# Fitting an antibody Fv to a Flavobacterium glycoside hydrolase family 95-like protein

The target was a glycoside hydrolase family 95-like protein from an unclassified Flavobacterium, possibly a single domain of it. All structures and binding effects described here were predicted by computation rather than measured in a laboratory.

Target sequence: MLLQSNGNNSVIRFLPALPTNTDWSEGNVKGIRARNGFEVNFDWDNHKLTKAEIISKTGTECYVNLPEGMNVYDANDKKVNVKSAGIDIVMFPTQKGIKYEIK

Starting Fv: VH: EVQLVESGGGLVKPGGSLKLSCAASGFPLNQYAMSWVRQSPEKRLEWVAEVGSYRGKKYYPDTLTGRFTISRDNAKNTLYLEMTSLRSEDTAMYYCASGGNLFEYWGQGTLVTVSA VL: DIVMTQSPSSLAVSVGEKVTMSCRSSQSLLSSDTGAYYLAWFQQKPGQSPKMLIYWASNRDSGVPDRFTGSGSGTDFTLTISSVQAEDLAVYYCKQDSRLTTFGGGTKLEIK

Predicted complex (target, then binder):
């Protein structure tokens, strides 16, 4: 499974079960629907997330498992203020129709 | 249990240098942007430096650019502030803080006194 | 830089009284892409480090008593303590993150 969002607070989790063989070392996916009204696109390389886009469909709070060394950015490439919501989990408010980047 | 412990403060003469440390436990330092915040004897709080989690980008207020350097060592889970060309106005309690820009976690501080 | 102005600089009240303190910013603190105001309130008790009370203007941090209420929008923000307790003796700071972080000058709360 390339994306999971069915846990507590509908936390978006990338690559929870990515196969470890060389055929899955890199790739991309577009248009995955996450719970709580999000659409997600993302890329990975060397079995690790490199970039994600989260599009808010309903303007709800977004909970995401934020990979090490990455941050959330708004449509103007400005760093989004996030709240800690668990180990490696952050939360941020969203507006309907706005795209946010994880990089 | 999350803890931040600053060290390396002390008395230094004007023009001197000092390197502060902030040892983190209970979380990896590279998970959050990390900051130094200082508090003057007049109790004014001033953000001093930030190092981001992504690619380690560093930010400073214009007034401190060139004199202070923030860094971190992820293997030691330790944040640093290197201060040079110290002035009496740099006398303060220096805190490290984490949790992105919200500063959800603070250390107890380390005192830097700059005096002739 | 965004200048943060707090008032009053100090005040003294009795236990059980309501306290209101103000924080004003030189520019709007609205994040248009998130709809949040990037304004936080901190409490610093004597001899302690600051502790976050309120984030994004009105959200109480975990473990903060519900007698603390943040409100306001744009450039004008308020922290209210509905019934002051003896342990609320502290300096209260506001902080903005809409641009490079800056703090207000603080409001010192004393208990009579």
């Amino acid at each position: 499974m390339l994306l999971q969002s069915n846990g507590n607070n509908s936390v978006i989790r990338f690559l929870p079960a990515l196969p470890t063989n060389t055929d899955w070392s890199e790739g991309n996916v577009k248009g995955i629907r996450a719970r709580n009204g999000f659409e997600v696109n993302f890329d990975w390389d060397n079995h690790k997330l490199t970039k994600a886009e989260i599009i808010s469909k309903t303007g709800t709070e977004c909970y995401v498992n934020l990979p090490e060394g990455m941050n959330v950015y708004d449509a103007n490439d400005k760093k989004v203020n996030v709240k800690s919501a668990g180990i490696d989990i952050v939360m941020f408010p969203t507006q309907k129709g706005i795209k946010y980047e994880i990089k | 249990e999350v803890q931040l412990v600053e060290s390396g403060g002390g008395l230094v003469k004007p023009g001197g240098s000092l390197k502060l440390s902030c040892a983190a436990s209970g979380f990896p330092l590279n998970q959050y942007a990390m900051s130094w915040v200082r508090q003057s004897p007049e109790k004014r709080l001033e953000w001093v430096a930030e190092v981001g989690s992504y690619r380690g980008k560093k930010y400073y207020p214009d007034t401190l650019t060139g004199r202070f350097t923030i860094s971190r060592d992820n293997a030691k889970n330790t944040l640093y502030l290197e201060m040079t060309s110290l002035r009496s106005e740099d006398t303060a309690m220096y805190y490290c803080a984490s949790g992105g820009n919200l500063f959800e976690y603070w250390g107890q501080g380390t005192l830097v006194t700059v005096s002739a | 830089d965004i200048v943060m102005t707090q008032s009053p600089s100090s005040l003294a009240v009795s236990v059980g009284e309501k306290v209101t303190m103000s924080c004003r910013s030189s520019q709007s603190l609205l994040s248009s892409d998130t709809g949040a105001y990037y304004l936080a309130w901190f409490q610093q008790k004597p001899g302690q480090s600051p502790k976050m009370l309120i984030y994004w203007a009105s959200n109480r941090d975990s473990g903060v008593p519900d007698r603390f209420t943040g409100s306001g929008s744009g450039t004008d923000f308020t922290l209210t303590i509905s019934s002051v307790q003896a342990e609320d003796l502290a300096v209260y700071y506001c902080k903005q993150d809409s641009r490079l972080t800056t703090f207000g000058g603080g409001t010192k709360l004393e208990i009579k």

Numbering runs sequentially along each chain. Binder residues are marked HC (heavy chain) or LC (light chain), and unmarked residues belong to the target.

The starting design lay across the target's strands and loops. HC Glu104 and LC Asp61 formed salt bridges with Lys83, and HC Glu50 with Lys79. LC Trp56 rested against Val82, Lys83, Met91 and Pro93 and hydrogen-bonded to Asn81. CDR-H1 and CDR-H2 met the Glu68–Gly69 loop, while CDR-L1 reached Asp74, Gln95 and Tyr100. This design served as the first lead.

## Round 1

The replacements were HC Gln31His + HC Tyr54Asn + LC Thr34Glu + LC Asp61Gln. The original residues contacted, respectively, Asp88; Gly69 and Lys103; Val80 and Pro93; and Lys83.

The variant scored far below the current lead. HC His31 hydrogen-bonded to Asp88, but HC Asn54 lost its backbone bond to Gly69, LC Glu34 put negative charge near Asp74, and LC Gln61 reduced a salt bridge to a hydrogen bond. Any of these last changes could have contributed.

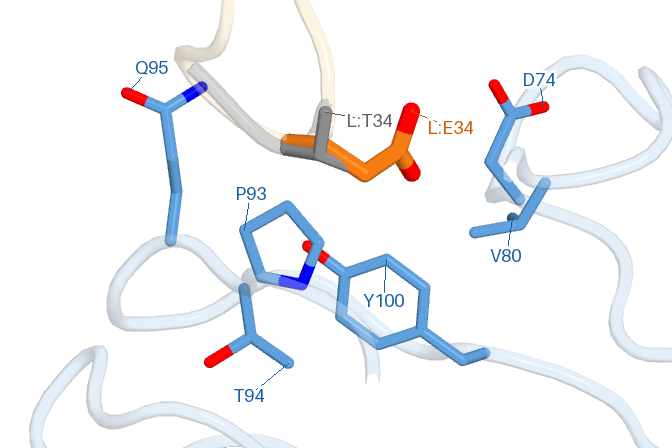
LC Thr34Glu near Asp74, Val80 and Pro93, with the old side chain gray, the new one orange and target residues blue. These views use one predicted model apiece and draw its polar contacts as dashes; the description keeps to bonds found in a majority of the models.

## Round 2

Next came HC Ser53Asn + HC Tyr54Pro + LC Tyr55Glu + LC Asp97Glu. The HC pair hydrogen-bonded to Asn71 and Gly69, framework residue LC Tyr55 lay against Lys83, and LC Asp97 grazed Asn81.

Predicted binding diminished sharply. Both HC hydrogen bonds disappeared. LC Glu55 formed a salt bridge with Lys83 while HC Glu104 lost its own, suggesting that the acids competed for that lysine.

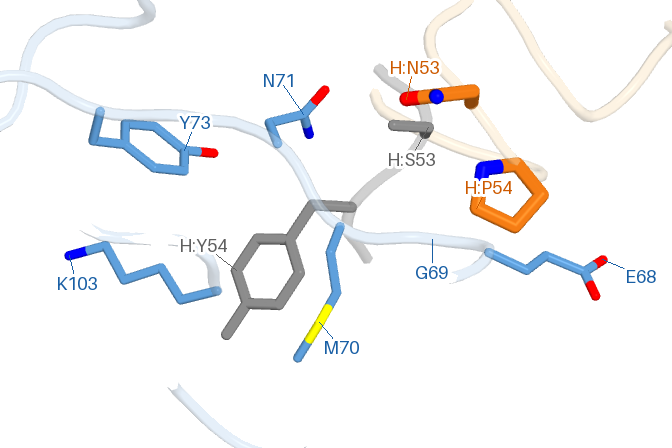
HC Ser53Asn + HC Tyr54Pro beside Gly69, Asn71 and Lys103.

## Round 3

This round combined HC Gly99Gln + LC Asp33Glu + LC Thr34Leu + LC Tyr55Trp. HC Gly99 skimmed Val82, and LC Asp33 hydrogen-bonded to Ala75 and Tyr100. LC Thr34 touched Val80 and Pro93, and LC Tyr55 touched Lys83.

The set was predicted to diminish binding greatly, and the complex could not be modelled reliably. Every replacement added bulk, so crowding was plausible.

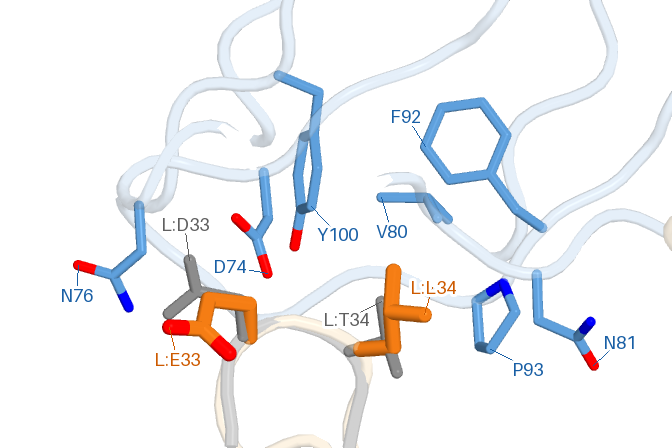
LC Asp33Glu + LC Thr34Leu, overlaid on the lead's pose near Asp74, Val80 and Pro93.

## Round 4

The variant carried HC Tyr32Trp + HC Asn101Val + HC Glu104Gln + LC Ser98Ile. The first two positions made only glancing contact, HC Glu104 engaged Lys83 and Ser84, and the LC Ser98 backbone bonded to Lys78.

It fell far below the current lead, with its placement uncertain. Neutralizing HC Glu104 removed a charge partner of Lys83, one possible cause among several.

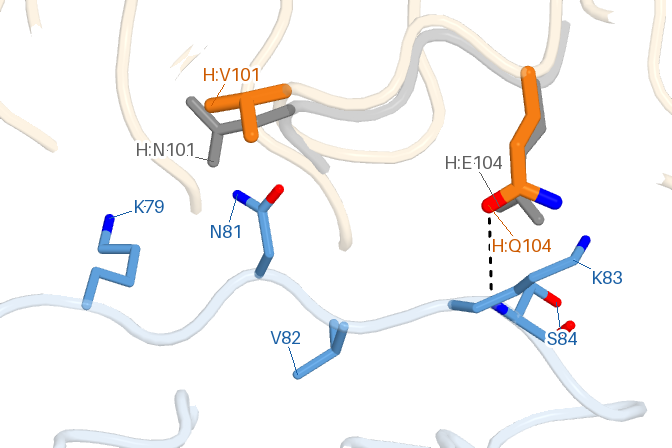
HC Glu104Gln + HC Asn101Val near Asn81, Lys83 and Ser84.

## Round 5

HC Gly99Thr altered a CDR-H3 glycine that only brushed Val82.

This replacement alone was predicted to diminish binding substantially. The threonine made faint contact with Ser84, which did not explain the drop. The loop may have needed glycine's small size or backbone freedom, which would also fit the glutamine variant of round 3.

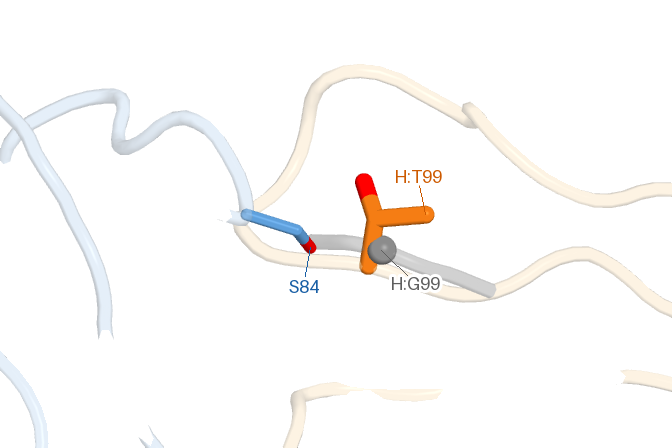
HC Gly99Thr beside Ser84.

## Round 6

LC Ser98Glu changed a CDR-L3 residue whose backbone hydrogen-bonded to Lys78.

Predicted binding was essentially unchanged, and the lead stood. The glutamate kept the backbone bond and added a salt bridge to Lys78. Such a pair may gain little when both charges are already well solvated by water.

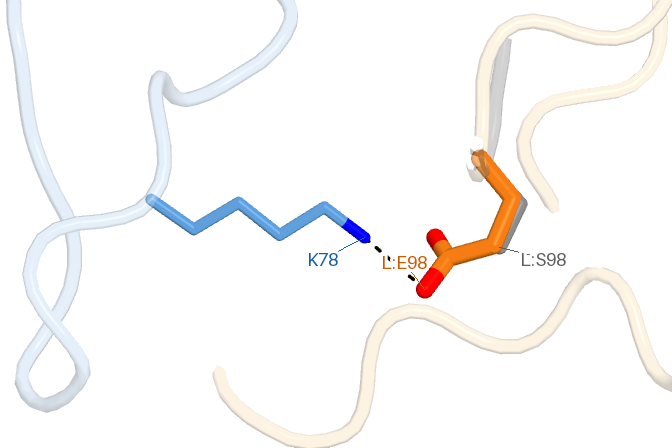
LC Ser98Glu beside Lys78.

## Round 7

HC Gln31Arg replaced a CDR-H1 glutamine that rested against Asp88.

The variant scored above the starting design and became the current lead. Arginine preserved the contact and added a salt bridge to Asp88. Its long, positive side chain probably suited this acidic patch, which also included Glu68.

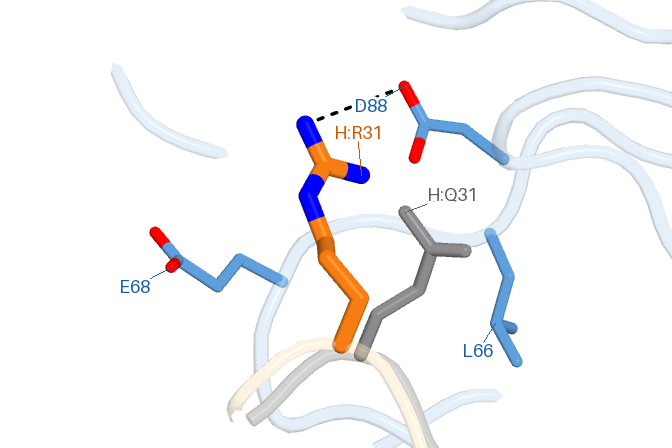
HC Gln31Arg near Leu66, Glu68 and Asp88.

## Round 8

With HC Arg31 carried forward, the replacements were HC Tyr32Phe + HC Tyr105Trp + LC Thr34Tyr + LC Tyr55Glu. Both HC tyrosines grazed Ser84, LC Thr34 met Val80 and Pro93, and LC Tyr55 met Lys83.

The combination scored far below the current lead and gave no dependable binding geometry. A large ring at LC position 34 may have crowded the surface, but its effect was not isolated.

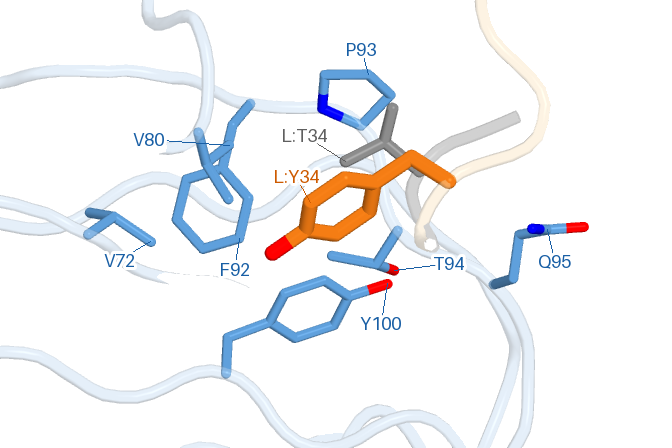
LC Thr34Tyr, superimposed on the lead's pose near Val80, Pro93 and Tyr100.

## Round 9

HC Tyr54Phe + LC Ser32Gln + LC Thr34Val + LC Tyr38Arg came next. These positions touched, in order, Glu68 and Gly69; Gln95; Val80 and Pro93; and Asn81.

A steep decline in binding was predicted, and the docking was unresolved. LC Arg38 would have brought positive charge toward a lysine-rich stretch, although the other replacements could also have been responsible.

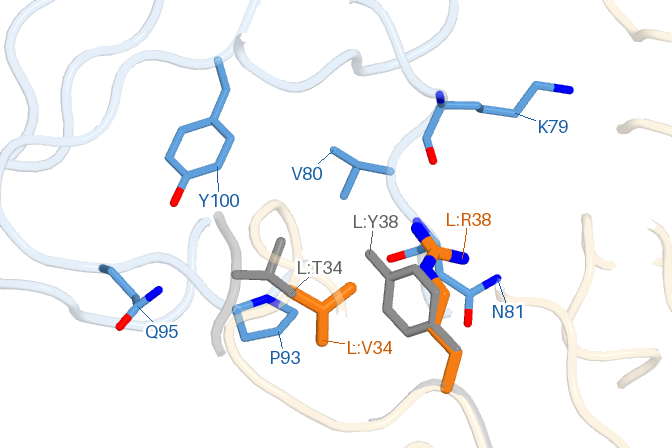
LC Thr34Val + LC Tyr38Arg, overlaid on the lead's pose near Lys79, Val80 and Asn81.

## Round 10

LC Asp33Leu replaced an aspartate that sat close to the like-charged Asp74, touched Ile98 and hydrogen-bonded to Ala75 and Tyr100.

The variant scored below the current lead. Leucine removed the like-charge pairing, kept the backbone bond to Tyr100 and added one to Gln95, but lost Ala75 and Ile98. Distant HC contacts also shifted, so its greasy bulk may have fitted poorly and nudged the whole Fv.

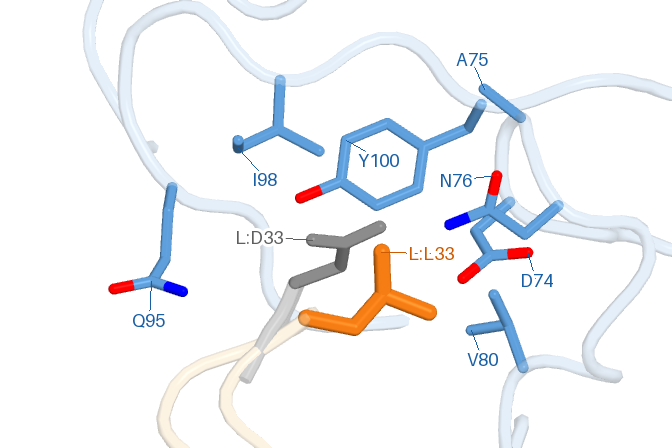
LC Asp33Leu near Asp74, Ala75, Ile98 and Tyr100.

## Round 11

HC Tyr105Gly removed a ring that made only slight contact with Ser84.

The score stayed about level, and the lead was retained. Glycine had no lasting contact with the target, suggesting that the ring had contributed little to the interface.

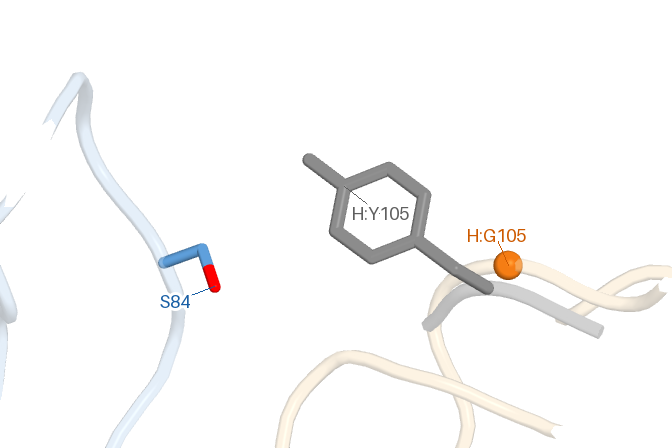
HC Tyr105Gly near Ser84.

## Round 12

The replacements were HC Glu104Ser + LC Asp33Tyr + LC Tyr55Arg + LC Trp56Gln. LC Asp33 bonded to Ala75 and Tyr100. The other residues surrounded Lys83, with the tryptophan also covering Val82, Met91 and Pro93.

Modelled binding diminished greatly, and no trustworthy arrangement emerged. Losing an acid and aromatic cover around Lys83 while adding a positive charge offered a likely explanation.

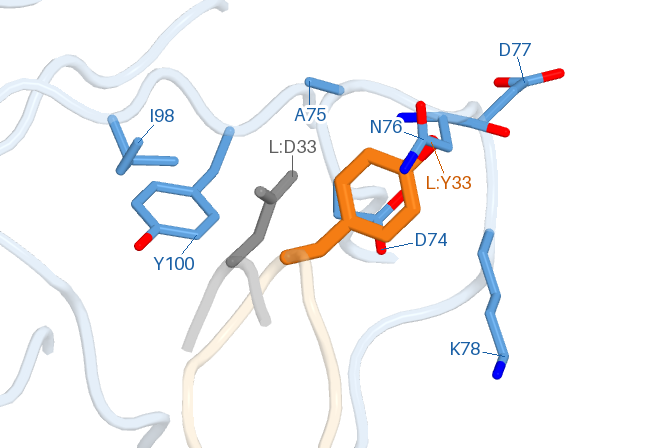
LC Asp33Tyr, superimposed on the lead's pose near Asp74, Ala75 and Tyr100.

## Round 13

This variant combined HC Arg31Asn + HC Asn101Arg + LC Tyr38Asn + LC Trp56Glu. HC Arg31 paired with Asp88, and the others all contacted Asn81.

It scored far below the current lead, leaving the binding mode in doubt. Giving up the Asp88 salt bridge and the aromatic residues around Asn81 probably cost too much together.

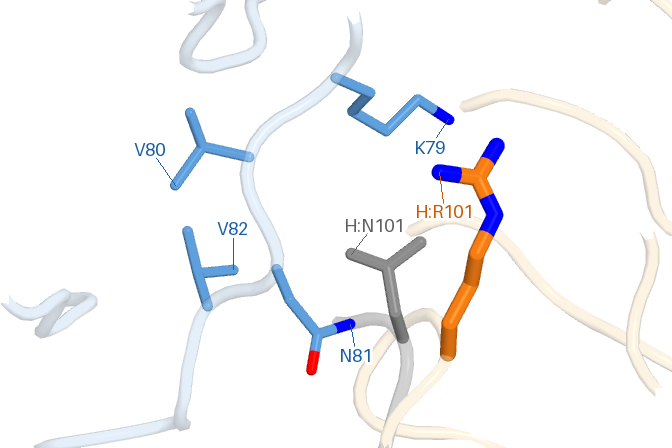
HC Asn101Arg, overlaid on the lead's pose near Lys79, Asn81 and Val82.

## Round 14

The round tested HC Ser53Gln + LC Tyr55Glu + LC Asp97Asn + LC Ser98Arg. HC Ser53 now only skimmed Gly69 through Asn71. The LC residues lay against Lys83, grazed Asn81 and bonded to Lys78, respectively.

Together they were predicted to diminish binding severely, and the Fv could not be placed with confidence. Repulsion between LC Arg98 and Lys78 was one possibility. LC Tyr55Glu had also appeared in rounds 2 and 8, but never alone.

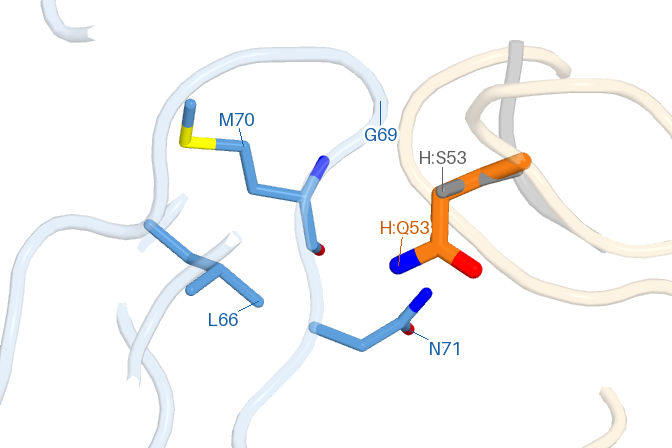
HC Ser53Gln, superimposed on the lead's pose near Gly69, Met70 and Asn71.

## Round 15

The set comprised HC Ser53Thr + HC Leu102Phe + LC Tyr55Leu + LC Asp97Pro. HC Leu102 contacted Asn81 and Lys83, LC Tyr55 flanked Lys83, and the other positions touched the target lightly.

The score dropped far below the current lead's, without a reliable model of the complex. Altered packing around Lys83 or a proline-distorted CDR-L3 could have been responsible.

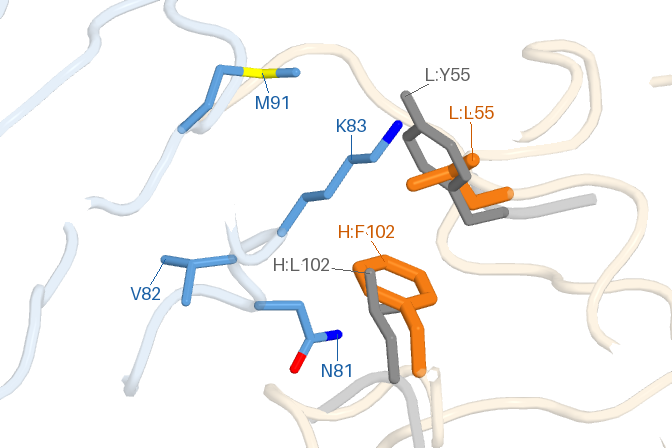
HC Leu102Phe + LC Tyr55Leu near Asn81, Lys83 and Met91.

## Round 16

The replacements were HC Ala33Asp + HC Ser53Val + HC Tyr54Arg + HC Gly100His. The alanine had no stable contact, the serine skimmed Gly69 through Asn71, the tyrosine lay against Glu68 and Gly69, and the glycine brushed Val82.

The combination was predicted to boost binding and became the current lead. HC Asp33 formed a salt bridge with Lys79 and a hydrogen bond with Asn71. HC Val53 settled against Gly69 and Met70, and HC His100 against Val82 and Val90. HC Arg54 reached Tyr73 and Lys103 despite sharing the lysine's charge. Filling underused positions with complementary side chains probably helped, though no single replacement could be credited.

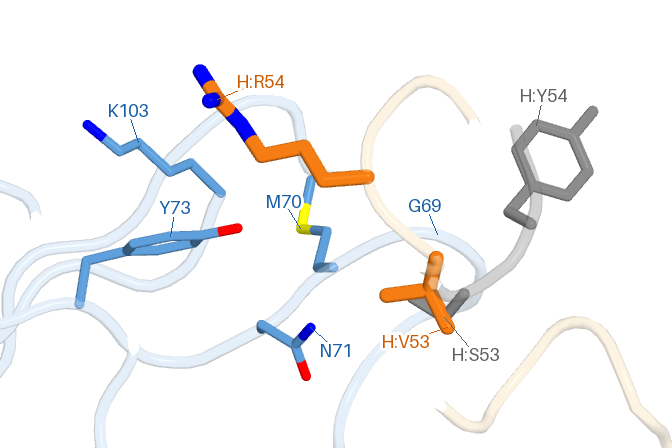
HC Tyr54Arg + HC Ser53Val near Gly69, Met70, Tyr73 and Lys103, with the earlier binder overlaid on the variant's pose.

## Round 17

On this new background, LC Tyr38Trp replaced a residue that touched Asn81 and hydrogen-bonded to its backbone.

Predicted binding held roughly steady, so the lead was kept. Tryptophan lost the hydrogen bond but spread across Val80, Asn81 and Pro93, while HC His100 lost Val90. The gains and losses apparently balanced.

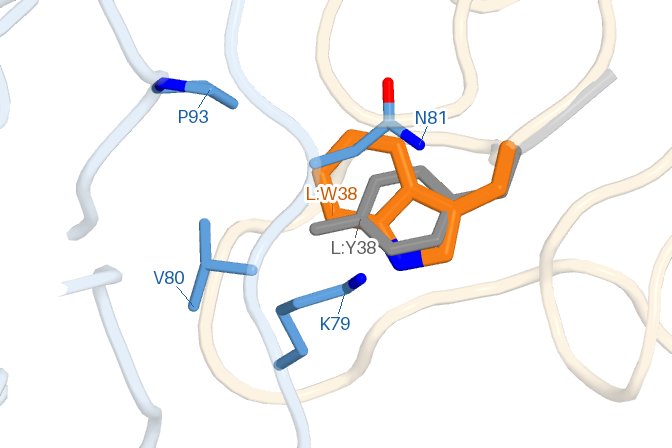
LC Tyr38Trp near Val80, Asn81 and Pro93.

## Round 18

The variant carried HC Tyr32Lys + HC Val53Pro + HC Arg54His + LC Asp33Ala. These positions had, in order, grazed Ser84; touched Gly69 and Met70; reached Tyr73 and Lys103; and bonded to Ala75 and Tyr100.

It scored on a par with the current lead and was not adopted. HC Lys32 hydrogen-bonded to Ser84, and HC Pro53 and HC His54 touched Gly69. LC Ala33 kept the Tyr100 bond but lost Ala75. Relief of like-charge pairings with Asp74 and Lys103 may have offset the lost contacts, and alanine may have fitted more easily than leucine had.

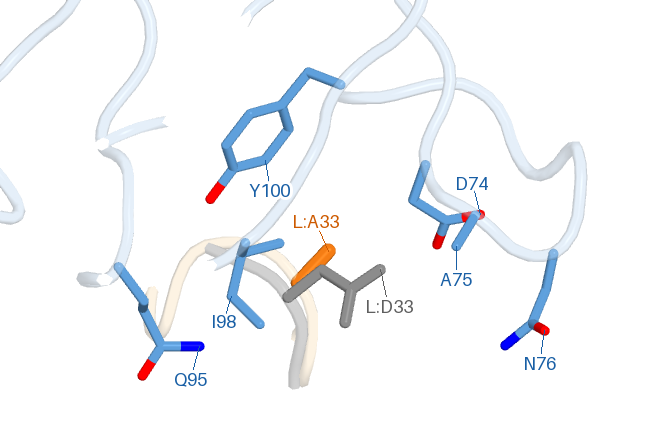
LC Asp33Ala near Asp74, Ala75 and Tyr100.

## The resulting design

The best design was the round 16 variant, carrying HC Gln31Arg + HC Ala33Asp + HC Ser53Val + HC Tyr54Arg + HC Gly100His with the LC unchanged. It scored far above the start, and its interface was predicted with confidence.

Final Fv: VH: EVQLVESGGGLVKPGGSLKLSCAASGFPLNRYDMSWVRQSPEKRLEWVAEVGVRRGKKYYPDTLTGRFTISRDNAKNTLYLEMTSLRSEDTAMYYCASGHNLFEYWGQGTLVTVSA VL: DIVMTQSPSSLAVSVGEKVTMSCRSSQSLLSSDTGAYYLAWFQQKPGQSPKMLIYWASNRDSGVPDRFTGSGSGTDFTLTISSVQAEDLAVYYCKQDSRLTTFGGGTKLEIK

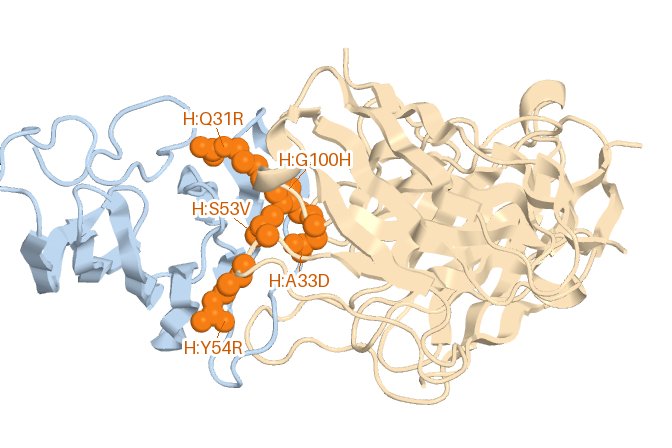
The whole final complex, with the target pale blue, the binder pale orange and side chains that differ from the start shown as orange spheres.

## What the target wants from a binder

The predictions favored charge matching around the Lys79–Ser84 stretch: HC Asp33 and HC Glu50 for Lys79, and HC Glu104 and LC Asp61 for Lys83. A positive side chain at HC position 31, facing Asp88, was the only gain traced to a single replacement.

The favored designs also kept LC Trp56 over Val82, Met91 and Pro93, with LC Tyr55 and HC Leu102 beside Lys83, although these were only ever changed in groups. LC position 38 accepted either tyrosine or tryptophan. Compact nonpolar residues at HC position 53 and histidine at HC position 100 accompanied the best predictions, while HC position 105 and LC position 98 tolerated some change.

The predictions argued against replacing HC Gly99, putting a bulky residue at LC position 33, or stripping the acids and aromatics around Asn81 and Lys83. They also showed that an extra salt bridge, or the removal of a like-charge pair, did not by itself guarantee stronger modelled binding.